Biochemist: What is the target, and where on it is the site?

Structural biologist: It is an HPr family phosphocarrier protein from Eubacteriales. The modelled site is a largely helical surface, rich in methionine and leucine, with polar residues alongside. Every structure and outcome we discuss is computed, not measured.

Biochemist: The target sequence is: MVSKEFTINNELGLHMRPASLLSQMAAKYQSNITVKYNGKDFNCKSVMLLMTALIKKGSEIELVCDGPDEAEALEALSAFIDSGMGD

The binder is a nanobody, starting as: QVQLQESGGGLVQAGGSLRLSCAASGQTSNITIMGWFRQAPGKEREFVALIFIRSGRTYYADSVQGRFTISRDNAETTVYLQMNSLKPEDTAVYYCAALVRNPENPDRYDDYWGQGTQVTVSS

Numbering runs sequentially along each chain, not by an antibody scheme. All edits are to the binder. What does Leu99→Ile do in CDR3, the third binding loop?

Structural biologist: The starting design has no reliable placement on the target, so Leu99 has no assignable contacts. The candidate ranks lower. Its placement is also uncertain, leaving the drop unexplained.

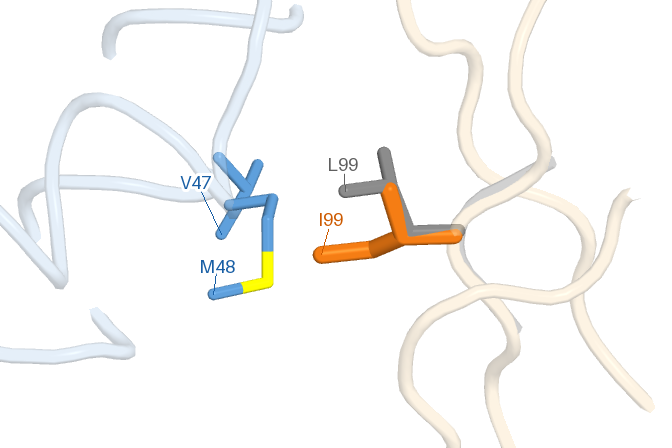
Leu99→Ile near target Val47 and Met48, with the old binder laid onto the new pose, the old side chain gray, the new orange and target residues blue. Dashes in these pictures mark polar contacts in a single prediction; the text goes by what most predictions agree on, which may be fewer bonds.

Biochemist: What about Ala97→Asp, Ala98→Val, Leu99→Ile and Asp111→Arg together?

Structural biologist: These CDR3 residues have no dependable contacts to begin with. The candidate is inferior by the score. It remains unsettled on the target, and no single edit can be blamed.

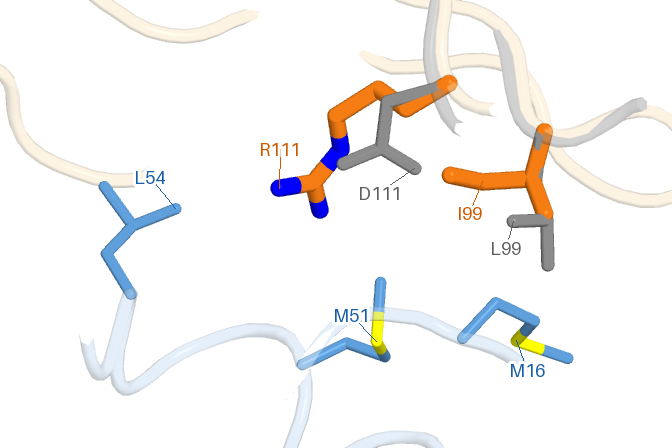
Asp111→Arg and Leu99→Ile with target Met16, Met51 and Leu54, the old binder laid onto the new pose.

Biochemist: And Leu99→Tyr?

Structural biologist: Again the leucine has no defined partners. The predicted effect is positive, and this becomes the current lead. Tyr99 hydrogen-bonds to target Asn43 and rests against Ser46, Met48 and Leu49. Its ring probably covers the hydrophobic patch while its hydroxyl reaches the polar edge.

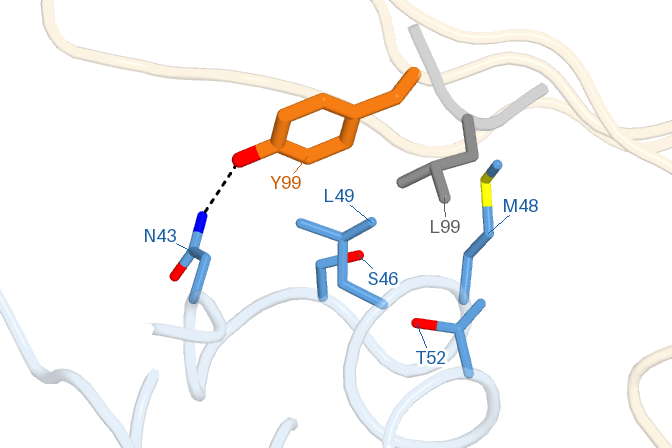
Leu99→Tyr with target Asn43, Ser46, Met48, Leu49 and Thr52.

Biochemist: How does Phe52→Trp fare, in CDR2?

Structural biologist: Phe52 makes no consistent contact with the target. The candidate ranks higher, so the edit is kept. Trp52 makes none either, so contacts don't explain the gain.

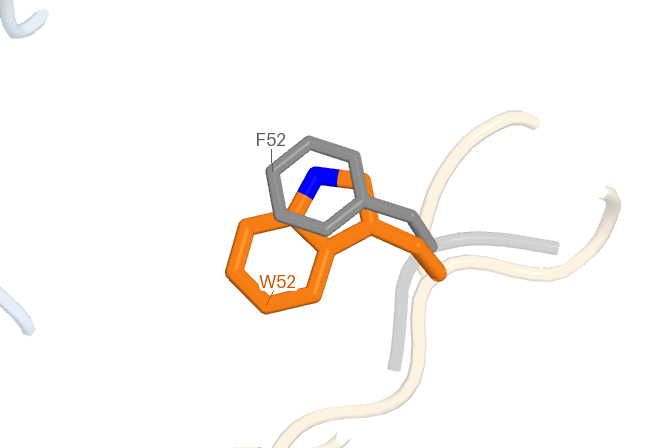
Phe52→Trp, with no target residue close enough to draw.

Biochemist: What happens with Tyr99→Phe?

Structural biologist: The tyrosine bonds to target Asn43 and lies against Ser46, Met48 and Leu49. This candidate ranks far lower than the current lead. It has no trustworthy pose, and since only the hydroxyl is removed, that hydrogen bond probably helps position the binder.

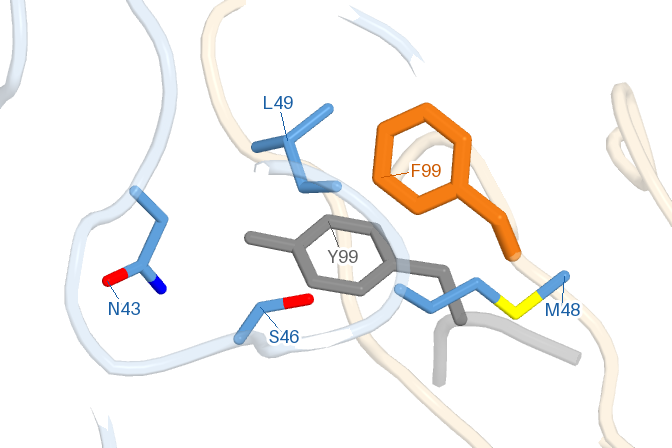
Tyr99→Phe with target Asn43, Ser46, Met48 and Leu49.

Biochemist: And Asp111→Gly, in CDR3?

Structural biologist: Asp111 sits against target Ser46 and Met48, hydrogen-bonding to Ser46 and the backbone of Val47 and Met48. The predicted effect is strongly negative, and the placement becomes uncertain. A carboxylate suits the exposed backbone amides at the start of a helix, which is probably the role glycine cannot fill.

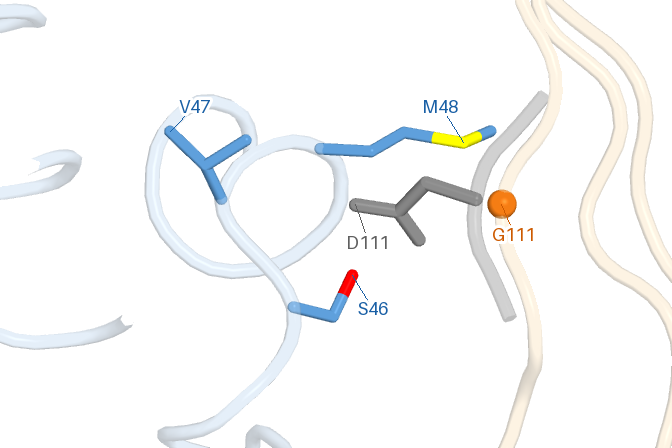
Asp111→Gly laid onto the earlier pose, with target Ser46, Val47 and Met48.

Biochemist: What about Leu50→Tyr, in CDR2?

Structural biologist: Leu50 leans on target Thr52. The candidate is superior by the score and becomes the current lead. Tyr50 keeps that contact, while binder Ile33 gains packing against target Met48, and binder Phe47 against target Leu54. The benefit may come from a subtle reseating of the interface.

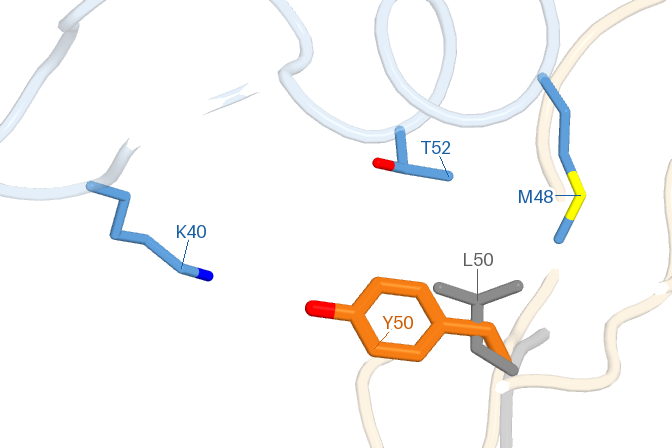
Leu50→Tyr with target Lys40, Met48 and Thr52.

Biochemist: How about Ser29→Phe, Ile33→His, Tyr50→Leu and Asn105→Asp together?

Structural biologist: In CDR1, Ile33 touches target Met48, while Ser29 has no regular partner. Tyr50 meets target Thr52, and Asn105 in CDR3 has no steady contact. The combination ranks higher, and all four edits carry forward. His33 only grazes target Met48 and Leu49, Leu50 meets Thr52, and binder Phe29 and Asp105 make no lasting contact. These contacts don't explain the gain, and no edit can be credited alone.

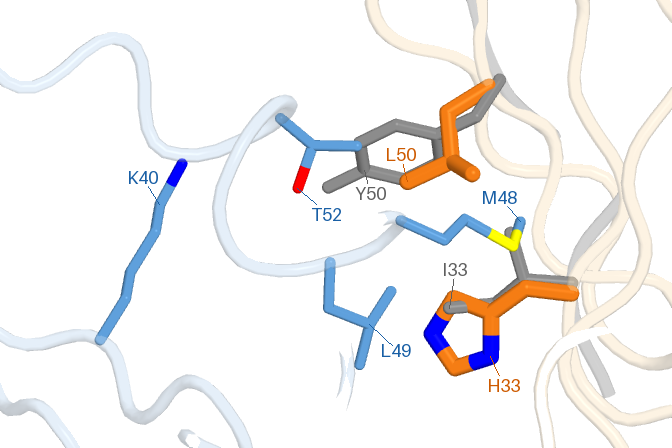
Tyr50→Leu and Ile33→His with target Lys40, Met48, Leu49 and Thr52.

Biochemist: What does Ala97→Tyr do?

Structural biologist: Ala97, at the base of CDR3, lies against target Met48. The candidate is far inferior by the score. No reliable pose remains, plausibly because the ring needs space that the methionine occupies.

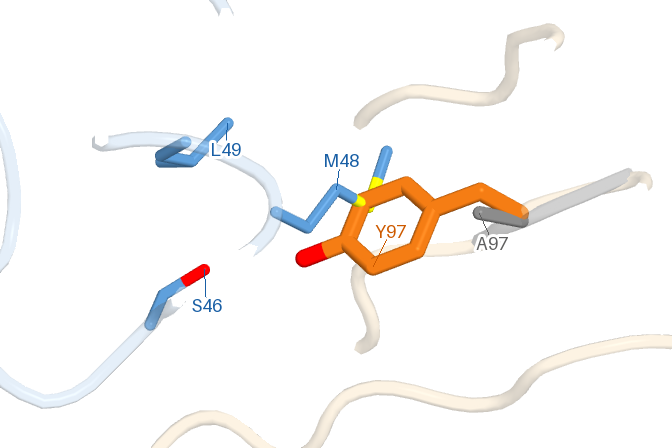
Ala97→Tyr laid onto the earlier pose, with target Ser46, Met48 and Leu49.

Biochemist: And Glu104→Tyr, in CDR3?

Structural biologist: Glu104 has no persistent target contact. The ranking is essentially unchanged, so the current lead stays. Binder Trp113 gains a contact with target Met51, but Tyr104 finds no partner, suggesting this position lies outside the interface.

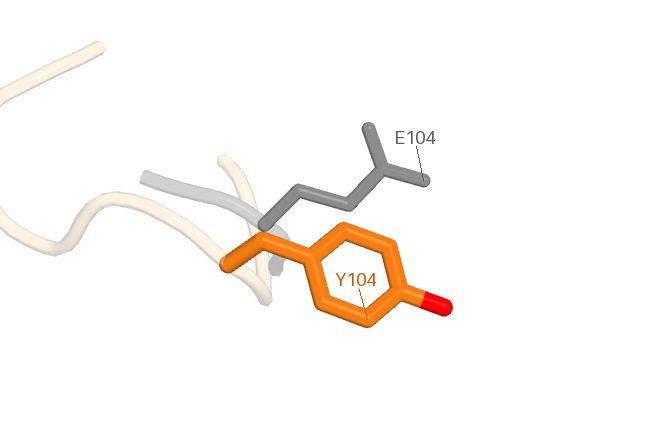
Glu104→Tyr, with no target residue near enough to show.

Biochemist: What about Asp107→Leu, in the same loop?

Structural biologist: Asp107 just brushes target Asn32. The predicted effect is neutral, and the edit is not kept. Leucine brushes the same residue, a contact probably too marginal for its chemistry to matter.

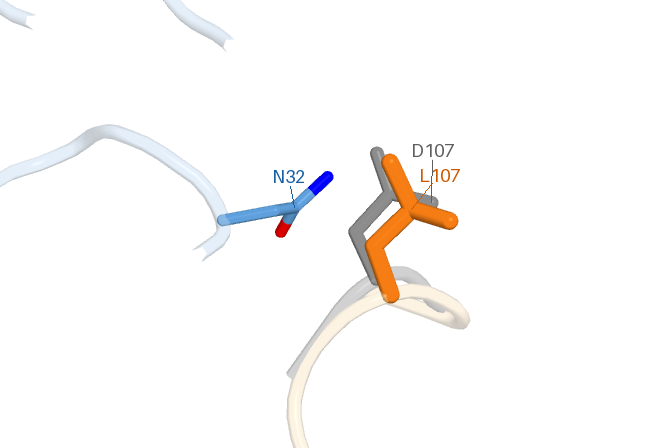
Asp107→Leu with target Asn32.

Biochemist: How do His33→Phe, Leu50→Thr, Tyr99→Trp and Asp111→Lys fare together?

Structural biologist: His33 skims target Met48 and Leu49, and Leu50 touches target Thr52. Tyr99 and Asp111 supply their hydrogen bonds and packing around target Ser46. The candidate ranks far lower and cannot be placed with confidence. Reversing the charge at 111 and losing the hydroxyl at 99 are plausible causes, but the edits aren't separated here.

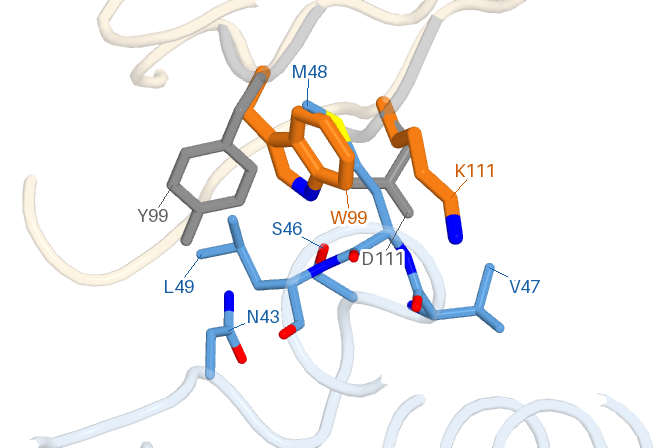
Tyr99→Trp and Asp111→Lys laid onto the earlier pose, with target Asn43, Ser46, Val47, Met48 and Leu49.

Biochemist: And Leu50→Trp?

Structural biologist: Leu50 rests on target Thr52. The candidate ranks about level with the current lead, which stays. Trp50 reaches target Met48 as well as Thr52, but binder Tyr99 loses its packing against target Ser46 and Met48. The gain and loss may cancel.

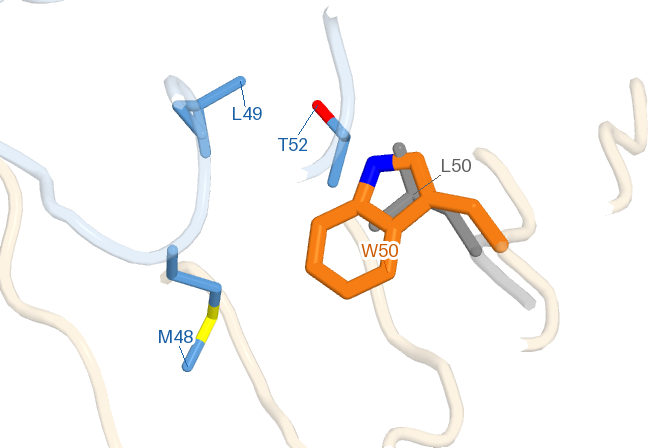
Leu50→Trp with target Met48, Leu49 and Thr52.

Biochemist: What happens with Tyr99→Leu?

Structural biologist: Tyr99 links to target Asn43 and covers Ser46, Met48 and Leu49. Restoring the starting residue has a strongly negative predicted effect. The pose becomes unreliable, suggesting that the other retained edits cannot substitute for the tyrosine.

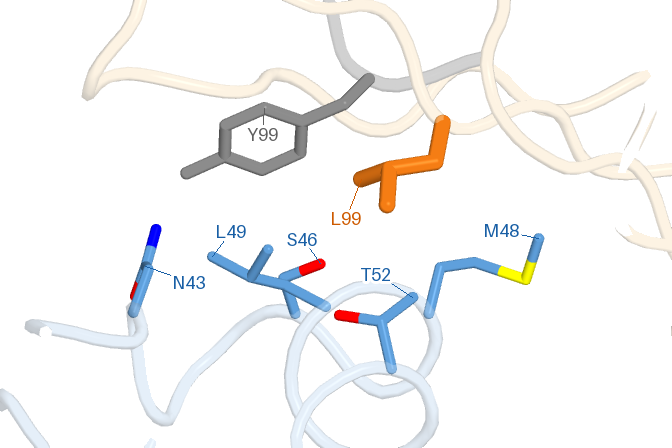
Tyr99→Leu with target Asn43, Ser46, Met48, Leu49 and Thr52.

Biochemist: How about Asp111→Gln?

Structural biologist: The aspartate bonds to target Ser46 and the Val47 and Met48 backbone. By the score, glutamine is far inferior, and no dependable placement remains. It can hydrogen-bond but is longer and uncharged, so this spot probably needs aspartate's charge, its reach, or both.

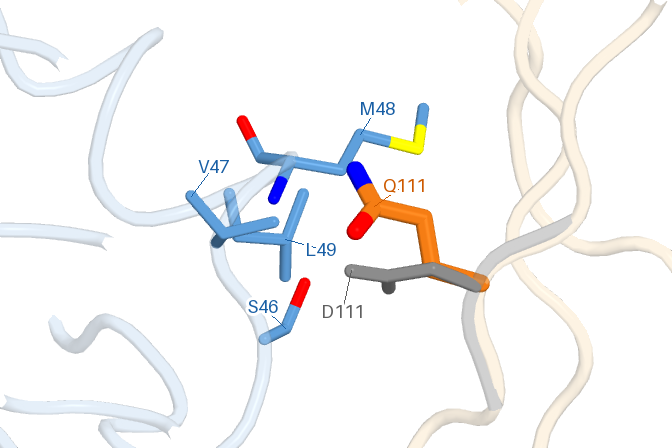
Asp111→Gln laid onto the earlier pose, with target Ser46, Val47, Met48 and Leu49.

Biochemist: And Asp111→Gly, on the current lead this time?

Structural biologist: Asp111 still engages target Ser46, Val47 and Met48. Once more the candidate ranks far lower, with an uncertain pose. The intervening edits apparently don't compensate for those hydrogen bonds.

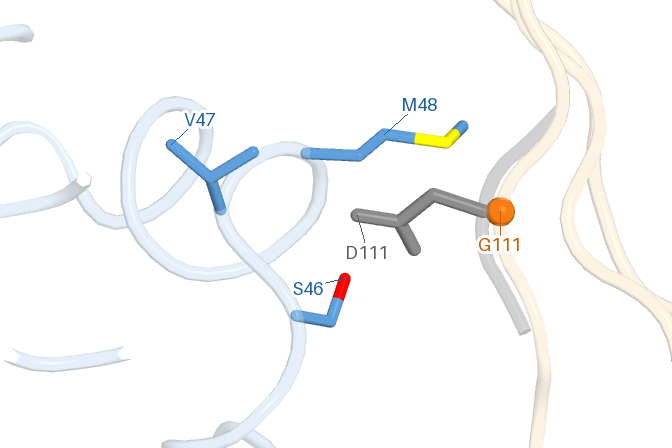
Asp111→Gly overlaid on the earlier design's pose, beside target Ser46, Val47 and Met48.

Biochemist: What does Ala97→Ser do?

Structural biologist: Ala97 touches target Met48. The two designs are comparable by the score, so alanine stays. Serine keeps the contact, and set beside the tyrosine result, this suggests that size matters more here than polarity.

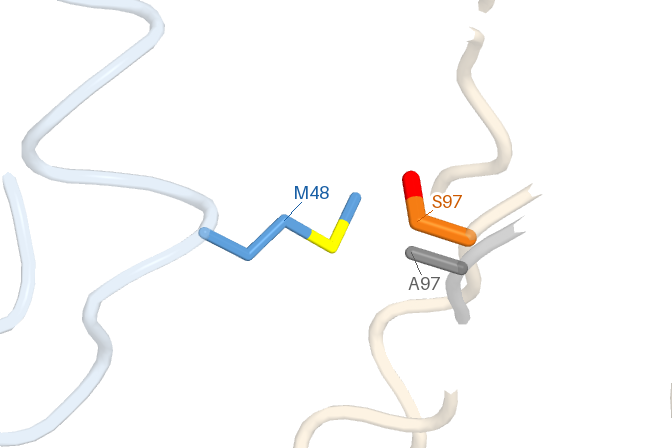
Ala97→Ser with target Met48.

Biochemist: And Tyr99→His?

Structural biologist: Tyr99 has its bond to target Asn43 and its packing against Ser46, Met48 and Leu49. The predicted effect is negative. His99 retains Met48 and Leu49 but loses Asn43 and Ser46. Binder His33 gains packing against target Leu49, while binder Asp111 loses its bond to the target's Val47 backbone. The smaller polar ring seems to preserve a pose without matching tyrosine's reach.

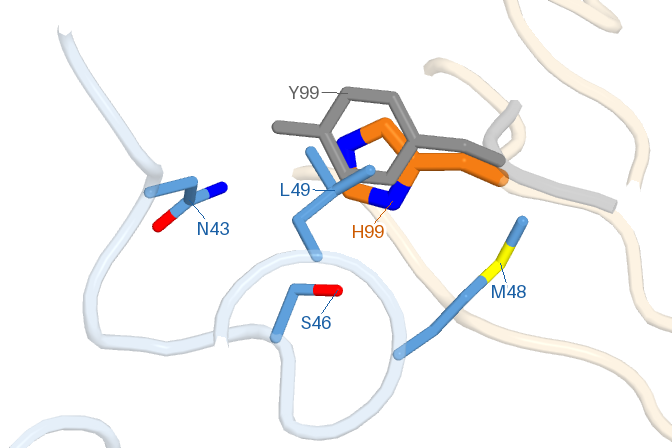
Tyr99→His with target Asn43, Ser46, Met48 and Leu49.

Biochemist: Which design is best overall?

Structural biologist: The one carrying Ser29→Phe, Ile33→His, Phe52→Trp, Leu99→Tyr and Asn105→Asp. It ranks far higher than the start, and its interface is predicted with confidence.

Its sequence is: QVQLQESGGGLVQAGGSLRLSCAASGQTFNITHMGWFRQAPGKEREFVALIWIRSGRTYYADSVQGRFTISRDNAETTVYLQMNSLKPEDTAVYYCAAYVRNPEDPDRYDDYWGQGTQVTVSS

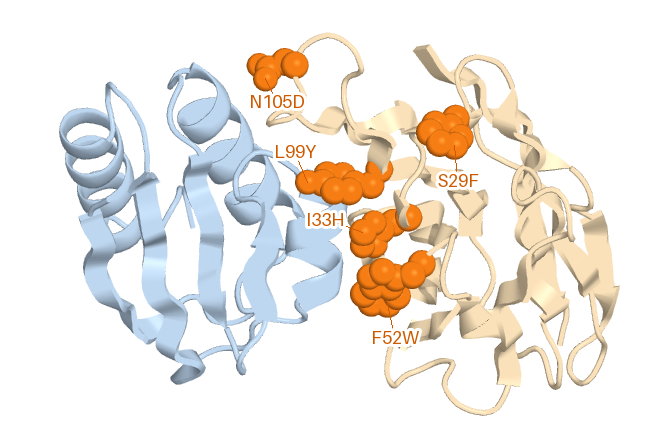
The final complex, with the target pale blue, the binder pale orange and side chains that differ from the start as orange spheres.

Biochemist: So what does this target want from a binder?

Structural biologist: The predictions favor two anchors in CDR3: tyrosine at 99, joining ring packing to a hydrogen bond with target Asn43, and aspartate at 111, engaging target Ser46 and the adjoining helix backbone. They also favor a small residue at 97, alanine or serine, against target Met48.

The modelled interface relies on unedited residues too, mostly in the framework, though no candidate tests them. Binder Phe37 and Trp113 meet target Met48, binder Phe37 and Arg45 meet target Met51, and binder Phe47 and Tyr59 cover target Leu54. Binder Glu44 hydrogen-bonds to target His15 and the backbone of Met16 and Arg17.

Binder position 50 accepts leucine, tyrosine or tryptophan against target Thr52, and tryptophan is favored at 52 for no evident reason. More hydrophobic residues at 104 and 107 bring no predicted gain. The predictions argue against bulk at 97, losing the tyrosine hydroxyl at 99, and giving up the aspartate at 111.